# Side-chain changes in a nanobody designed against a bacterial ASCH domain-containing protein

Target, ASCH domain-containing protein: MKQATSPSVWWFEKNKEELPKVGDIAIVTDWNGNPKAIIRTTKVEIVKYKDITPEYAQLEGEGNKTLEYWKKVHWDYYTEEMNKFGEKPNEEMKIVCEYFETIW

Starting nanobody, numbered sequentially along the chain: QVQLVESGGGLVQAGGSLRLSCAASGSIANANRLGWYRQAPGKQRELVAAIDRDLILRYADSVKGRFTLSRDNAKNTVYLQMNSLKPEDTAVYYCNVLSSGNYWGQGTQVTVSS

Co-folded model of the target and the binder:
């Protein structure tokens, strides 16, 4: 089960949104929009992209759960969000490591 | 290039309901994030409701239980059902889709009279 998500700090700054906070509640849906779970944020860490660990990649649970896969997928993801502004990701960029637990 | 057109705004009495629609000119199925933001005069734009690629749906605390975000991927349309409206909900509501770029509509005015 996915237990973390990794938005960029850049995205929050560009959109003037507050970072997630411990205790925040969100709803996980299926593809059709039906609620499937309720999650609560348990920890928020700011980590440089280059410092993301294999343990974190496995916990987030994307693809084959390897760091190599995590880095590929997330580099592409950050590239998509930054391109509109003429910007590019880099190894020193800050990542929000938002951990959560399922509460329903 | 994706174009977003909002509709469904207007004037409504407190306690009433409105349904906002946002028609996209391209696919929204694989968007990194999509949803609604709002901006009242003299205030910063704030999140109302959004869903990301991980299918995590978040609402602002001020609208939880009253607003419902939904989408129809076949019609490339995002909806915001707004119930139990309050004067404090008065704002311009913007549709946002983050996909191959960061796209915003021009906004639709929602005015809630007391």
């Amino acid at each position: 089960m996915k237990q973390a998500t990794s938005p960029s700090v850049w995205w929050f700054e560009k959109n003037k949104e507050e970072l997630p906070k411990v205790g925040d509640i969100a709803i996980v849906t299926d593809w059709n929009g039906n609620p499937k779970a309720i999650i609560r944020t348990t920890k928020v860490e700011i980590v440089k992209y280059k410092d993301i660990t294999p343990e974190y990649a496995q916990l987030e649970g994307e693809g084959n759960k390897t760091l190599e896969y995590w880095k590929k997928v997330h580099w592409d993801y950050y590239t998509e969000e930054m391109n509109k502004f003429g910007e590019k990701p880099n190894e020193e960029m800050k990542i929000v490591c938002e951990y959560f637990e399922t509460i329903w | 290039q994706v174009q977003l057109v909002e509709s469904g705004g207007g004037l409504v009495q407190a306690g009433g309901s409105l349904r906002l629609s946002c028609a996209a000119s391209g696919s929204i199925a694989n968007a990194n994030r999509l949803g609604w933001y709002r901006q009242a005069p003299g205030k910063q734009r704030e999140l109302v409701a959004a869903i990301d690629r991980d299918l995590i749906l978040r609402y602002a605390d001020s609208v939880k239980g009253r607003f419902t975000l939904s989408r129809d991927n076949a019609k490339n349309t995002v909806y915001l059902q707004m119930n139990s409206l309050k004067p404090e909900d008065t704002a311009v509501y913007y549709c946002n889709v983050l996909s191959s770029g960061n796209y915003w509509g021009q906004g639709t005015q929602v005015t809630v009279s007391s």

All structures and binding outcomes here are computed predictions, untested by experiment.

## 1. Tyrosine 59 to alanine

Changing tyrosine 59 to alanine in CDR2 is predicted to diminish binding. The tyrosine ring rests against target Ile27, and the candidate has no reliable placement on the target. The ring may support this part of the binder in a way that a methyl group cannot.

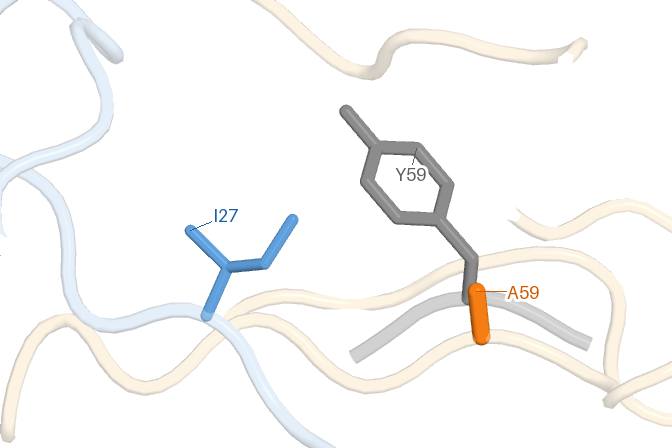
Tyrosine 59 to alanine beside target Ile27, with the old side chain gray, the new one orange and target residues blue. Throughout, dashed lines are the polar contacts of just the one model drawn; the discussion ignores those that don't recur across predictions.

## 2. Glycine 101 to glutamate

Glycine 101 to glutamate, in CDR3, leaves predicted affinity about level. Both residues only graze target Lys84, so the added charge forms no salt bridge there. Contacts shift elsewhere, including a new salt bridge from binder Asp61 to target Lys21, without net benefit.

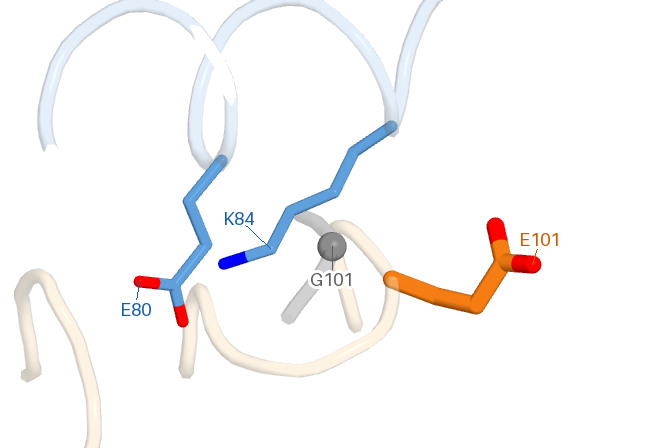
Glycine 101 to glutamate, with target Glu80 and Lys84.

## 3. Aspartate 54 to arginine

Aspartate 54 to arginine, in CDR2, is expected to hurt binding badly. The aspartate hydrogen-bonds to target Thr5 but lies near the like-charged target Glu62. Reversing the charge might seem helpful, yet the candidate cannot be placed reliably. A long, positive side chain may be unwelcome near target Lys2.

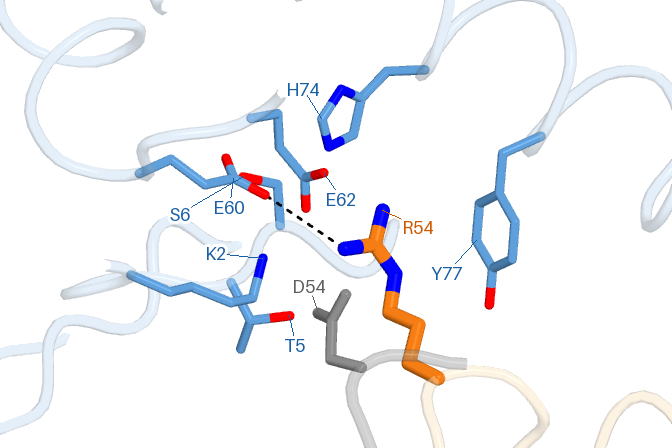
Aspartate 54 to arginine, with target Lys2, Thr5, Glu60 and Glu62.

## 4. Isoleucine 51 to threonine

With isoleucine 51 changed to threonine in CDR2, predicted affinity is higher. The isoleucine only brushes target Thr29, and the smaller, more polar threonine makes no lasting target contact. Any benefit is probably indirect, perhaps through the shape of the loop. This candidate becomes the parent sequence.

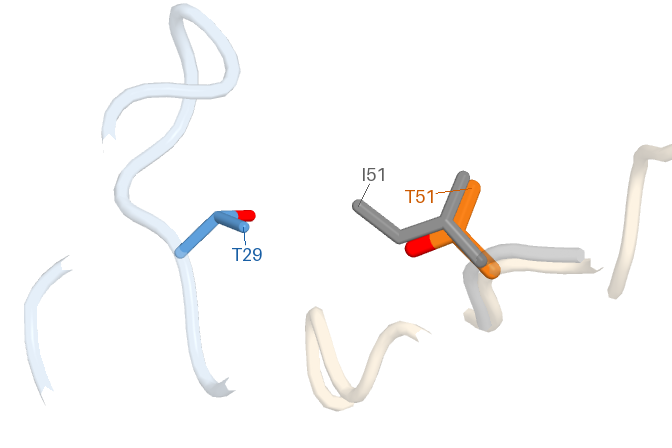
Isoleucine 51 to threonine, with target Thr29.

## 5. Tyrosine 59 to methionine and glycine 101 to leucine

Together, tyrosine 59 to methionine and glycine 101 to leucine are predicted to diminish binding sharply. The changes remove the ring beside target Ile27 and add hydrophobic bulk near target Lys84. No dependable binding arrangement emerges, and neither change can be blamed alone.

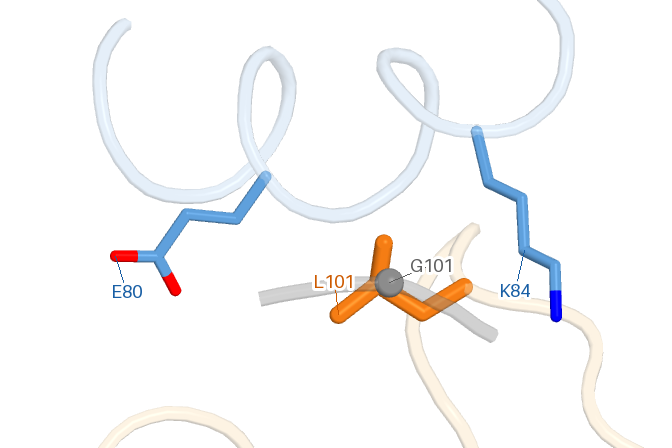
Glycine 101 to leucine, overlaid on the parent sequence's pose, with target Glu80 and Lys84.

## 6. Arginine 53 to glutamine

Predicted binding is essentially unchanged by arginine 53 to glutamine, in CDR2. The salt bridge to target Glu80 gives way to packing against target Tyr77, while binder Asn73 gains a hydrogen bond to the backbone of target Trp31. The salt bridge appears replaceable.

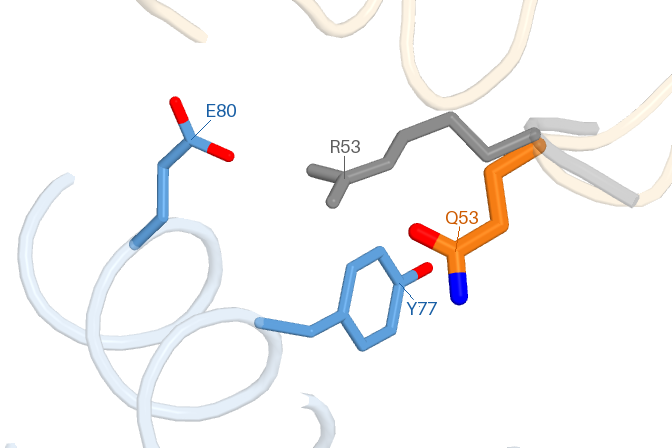
Arginine 53 to glutamine, with target Tyr77 and Glu80.

## 7. Aspartate 54 to tyrosine

Predicted affinity is much lower with aspartate 54 changed to tyrosine. In the parent sequence, the aspartate forms a salt bridge with target Lys2 and a hydrogen bond with Thr5. Tyrosine gives these up, but lies against target Lys2, Thr5 and Glu62 and hydrogen-bonds to His74. This exchange does not readily explain so large a drop.

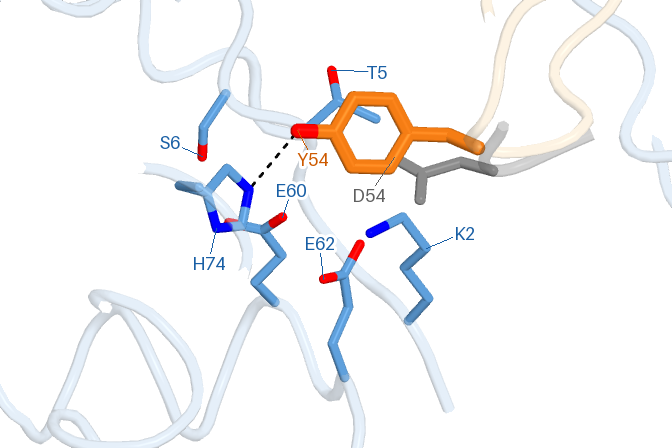
Aspartate 54 to tyrosine, with target Lys2, Thr5, Glu62 and His74.

## 8. Leucine 57 to isoleucine

Leucine 57 to isoleucine, in CDR2, is expected to hurt binding. The backbone hydrogen bond to target Ile27 and the packing against target Thr29 survive, but side-chain packing against Ile27 is lost. Isoleucine branches closer to the backbone, which probably fits this target strand less well.

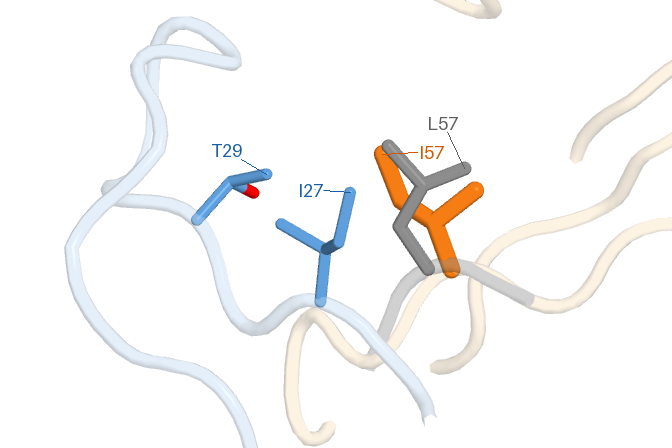
Leucine 57 to isoleucine, with target Ile27 and Thr29.

## 9. Arginine 53 to tyrosine

Arginine 53 to tyrosine has little effect on predicted affinity. Like glutamine, tyrosine trades the salt bridge with target Glu80 for contact with target Tyr77. The position seems to tolerate quite different side chains that can reach this helix.

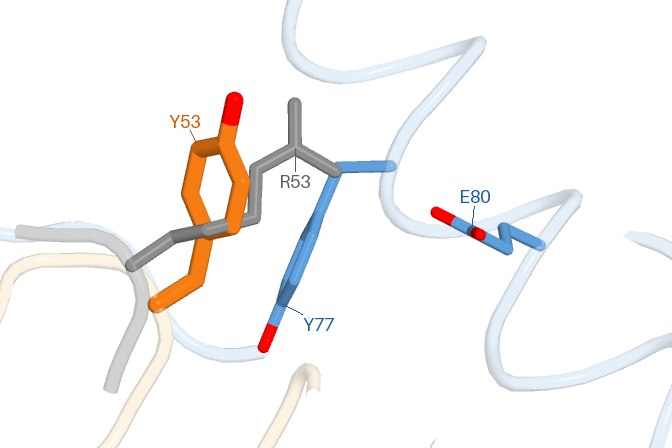
Arginine 53 to tyrosine, with target Tyr77 and Glu80.

## 10. Tyrosine 59 to leucine

Changing tyrosine 59 to leucine is expected to neither help nor hurt. Leucine does not maintain the contact with target Ile27, while framework residues pick up contacts with target Lys16 and Trp31. Loss of the Ile27 contact alone therefore cannot explain the alanine result, and side-chain bulk may matter more than the ring.

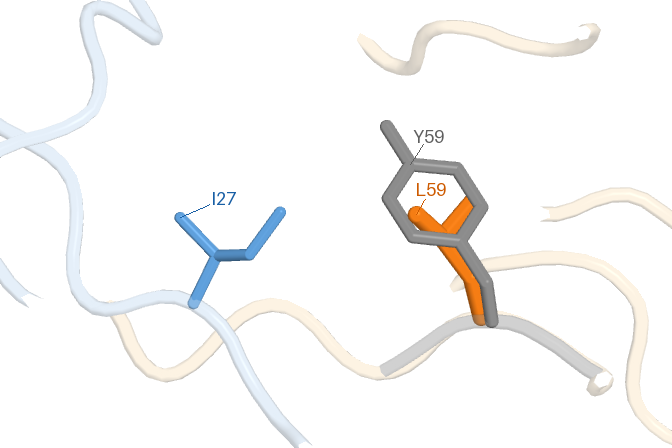
Tyrosine 59 to leucine, with target Ile27.

## 11. Tyrosine 103 to phenylalanine

Predicted affinity holds steady when tyrosine 103, in CDR3, becomes phenylalanine. The tyrosine just reaches target Lys84, and phenylalanine has no persistent target contact. The hydroxyl group apparently contributes little.

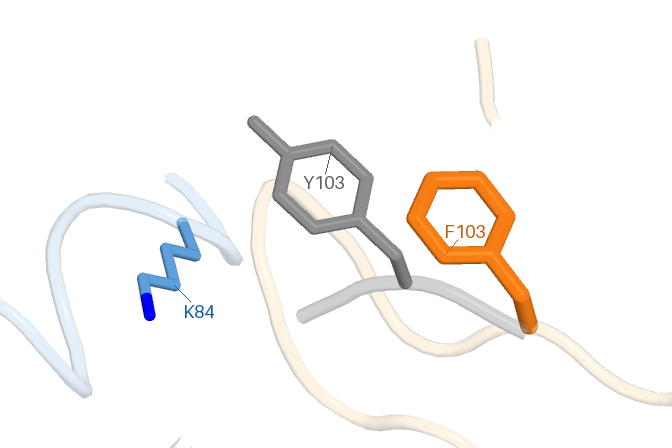
Tyrosine 103 to phenylalanine, with target Lys84.

## 12. Asparagine 32 to aspartate and leucine 98 to phenylalanine

Asparagine 32 to aspartate in CDR1, with leucine 98 to phenylalanine in CDR3, leaves predicted binding much as before. The asparagine contacts target Tyr77 and hydrogen-bonds to Glu80. Aspartate instead pairs with target Lys84, but brings negative charge close to Glu80. Phenylalanine keeps leucine's contacts with target Trp11 and Glu81 and adds Lys84 and Phe85. Gains and losses may cancel.

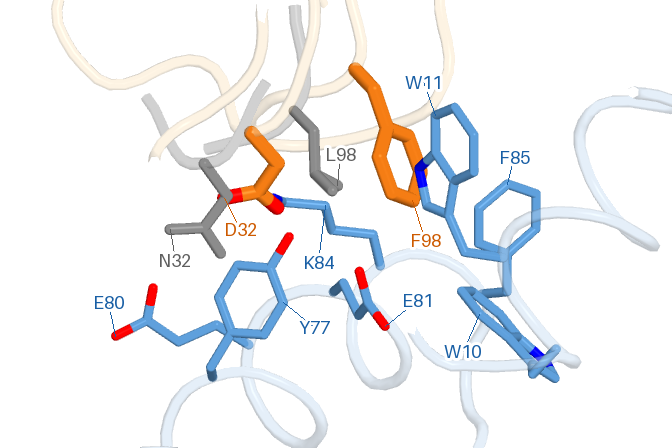
Asparagine 32 to aspartate and leucine 98 to phenylalanine, with target Trp11, Glu80, Lys84 and Phe85.

## 13. Leucine 98 to methionine

Leucine 98 to methionine makes no clear difference to predicted binding. Both side chains lie against target Trp11 and Glu81, as suits an exchange between hydrophobic residues of similar size.

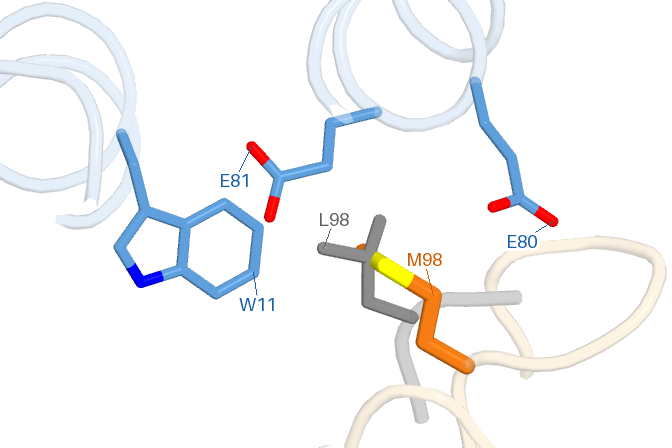
Leucine 98 to methionine, with target Trp11 and Glu81.

## 14. Arginine 58 to asparagine and asparagine 102 to glutamate

Combining arginine 58 to asparagine in CDR2 with asparagine 102 to glutamate in CDR3 is predicted to diminish binding greatly. In the parent sequence, Arg58 forms a salt bridge with target Glu98, while Asn102 contacts target Trp11 and Phe85 and hydrogen-bonds through its backbone to target Lys84. The candidate has no trustworthy placement. Losing the charge pair, adding charge beside aromatic rings, or both could be responsible.

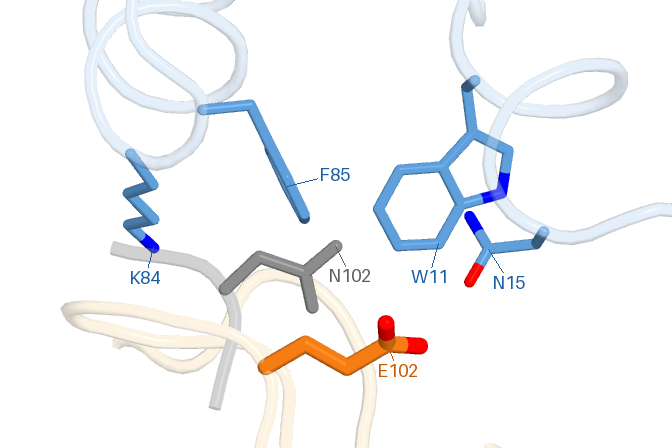
Asparagine 102 to glutamate, with target Trp11, Lys84 and Phe85.

## 15. Asparagine 96 to proline

Asparagine 96 to proline, at the base of CDR3, is predicted to boost binding. The asparagine makes marginal contact with target Trp11, and proline has no stable target contact. Elsewhere, binder Arg71 meets target Asn32 and Gly33, and binder Asn73 hydrogen-bonds to the backbone of target Trp31, although binder Tyr59 leaves target Ile27. Proline restricts the backbone and may help by setting the loop's shape. This candidate, which retains Thr51, becomes the parent sequence.

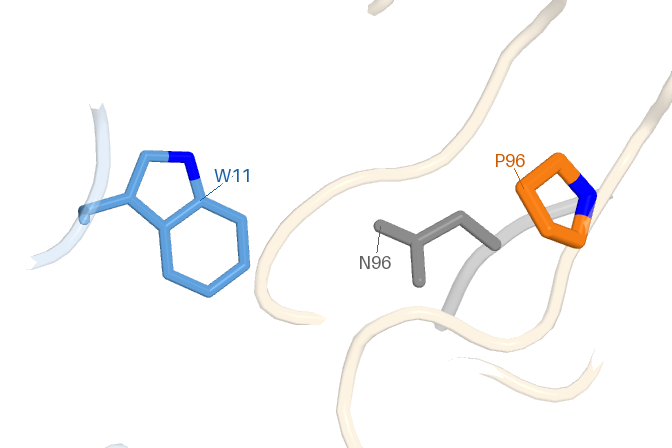
Asparagine 96 to proline, with target Trp11.

## 16. Aspartate 54 to tryptophan and leucine 98 to serine

Aspartate 54 to tryptophan, together with leucine 98 to serine, is expected to help binding. Tryptophan gives up aspartate's polar bonds to target Lys2 and Thr5, removes a negative charge near Glu60 and Glu62, and spreads across Lys2, Glu62, His74 and Tyr77. Serine loses leucine's contact with target Trp11 and only skims Lys84.

Tyrosine at position 54 does not reach target Tyr77, so the larger ring system may fit better. However, this candidate also carries Pro96 and Ser98, so tryptophan cannot be credited alone. Both changes enter the parent sequence.

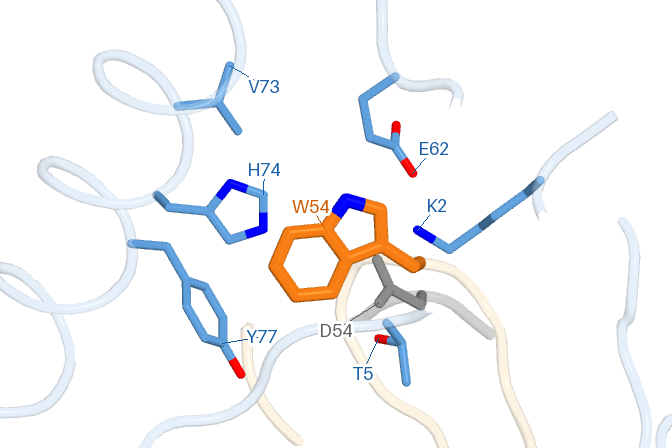
Aspartate 54 to tryptophan, with target Lys2, Glu62, His74 and Tyr77.

## 17. Arginine 58 to histidine and serine 98 to threonine

With arginine 58 changed to histidine and serine 98 to threonine, predicted affinity is far lower. Histidine, shorter and mostly uncharged, loses both the packing against target Ala26 and the salt bridge to target Glu98. Threonine, like serine, scarcely meets target Lys84. Both candidates that replace Arg58 fare very poorly, which suggests that it matters, although each carries a second change. The parent sequence stands.

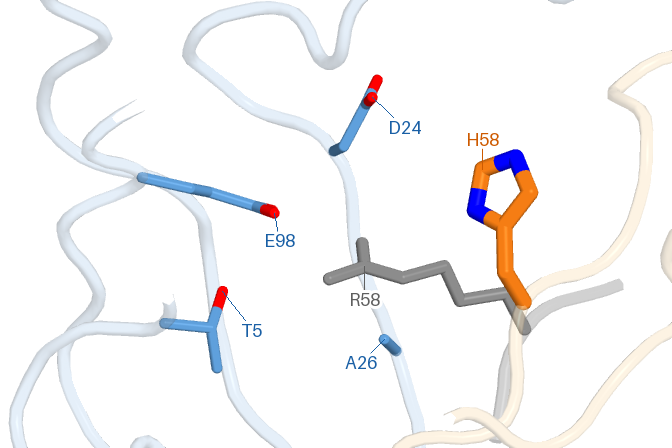
Arginine 58 to histidine, with target Ala26 and Glu98.

## What the predictions favor

The best design is candidate 16, carrying Thr51, Trp54, Pro96 and Ser98. Its predicted binding is far better than that of the starting nanobody, with moderate confidence in the modelled interface.

Final sequence: QVQLVESGGGLVQAGGSLRLSCAASGSIANANRLGWYRQAPGKQRELVAATDRWLILRYADSVKGRFTLSRDNAKNTVYLQMNSLKPEDTAVYYCPVSSSGNYWGQGTQVTVSS

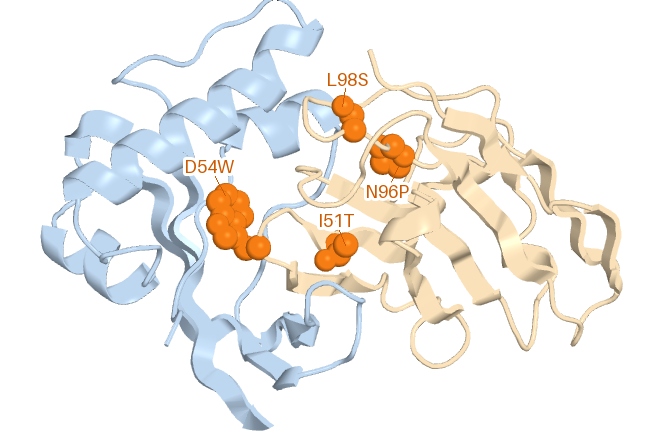
The final complex, with the target pale blue, the binder pale orange and side chains that differ from the start as orange spheres.

CDR2 carries much of the interface. Binder Leu55 and Leu57 pair through their backbones with target Thr29 and Ile27, and binder Ile56 rests on target Thr5 and Ile39. The predictions favor keeping this hydrophobic stretch, with leucine at 57, followed by a long, positive Arg58 that reaches target Glu98. Binder Arg33 and Tyr37, never varied, engage target Glu17 through a salt bridge and a hydrogen bond.

The predictions also favor threonine at binder position 51 and proline at 96, probably for loop shape, and tryptophan at 54 when accompanied by Pro96 and Ser98. Positions 53, 98 and 103 tolerate some variation, and 59 accepts tyrosine or leucine. They argue against arginine or tyrosine at 54, isoleucine at 57, alanine at 59, the pairing of Met59 with Leu101 and, less directly, any loss of Arg58.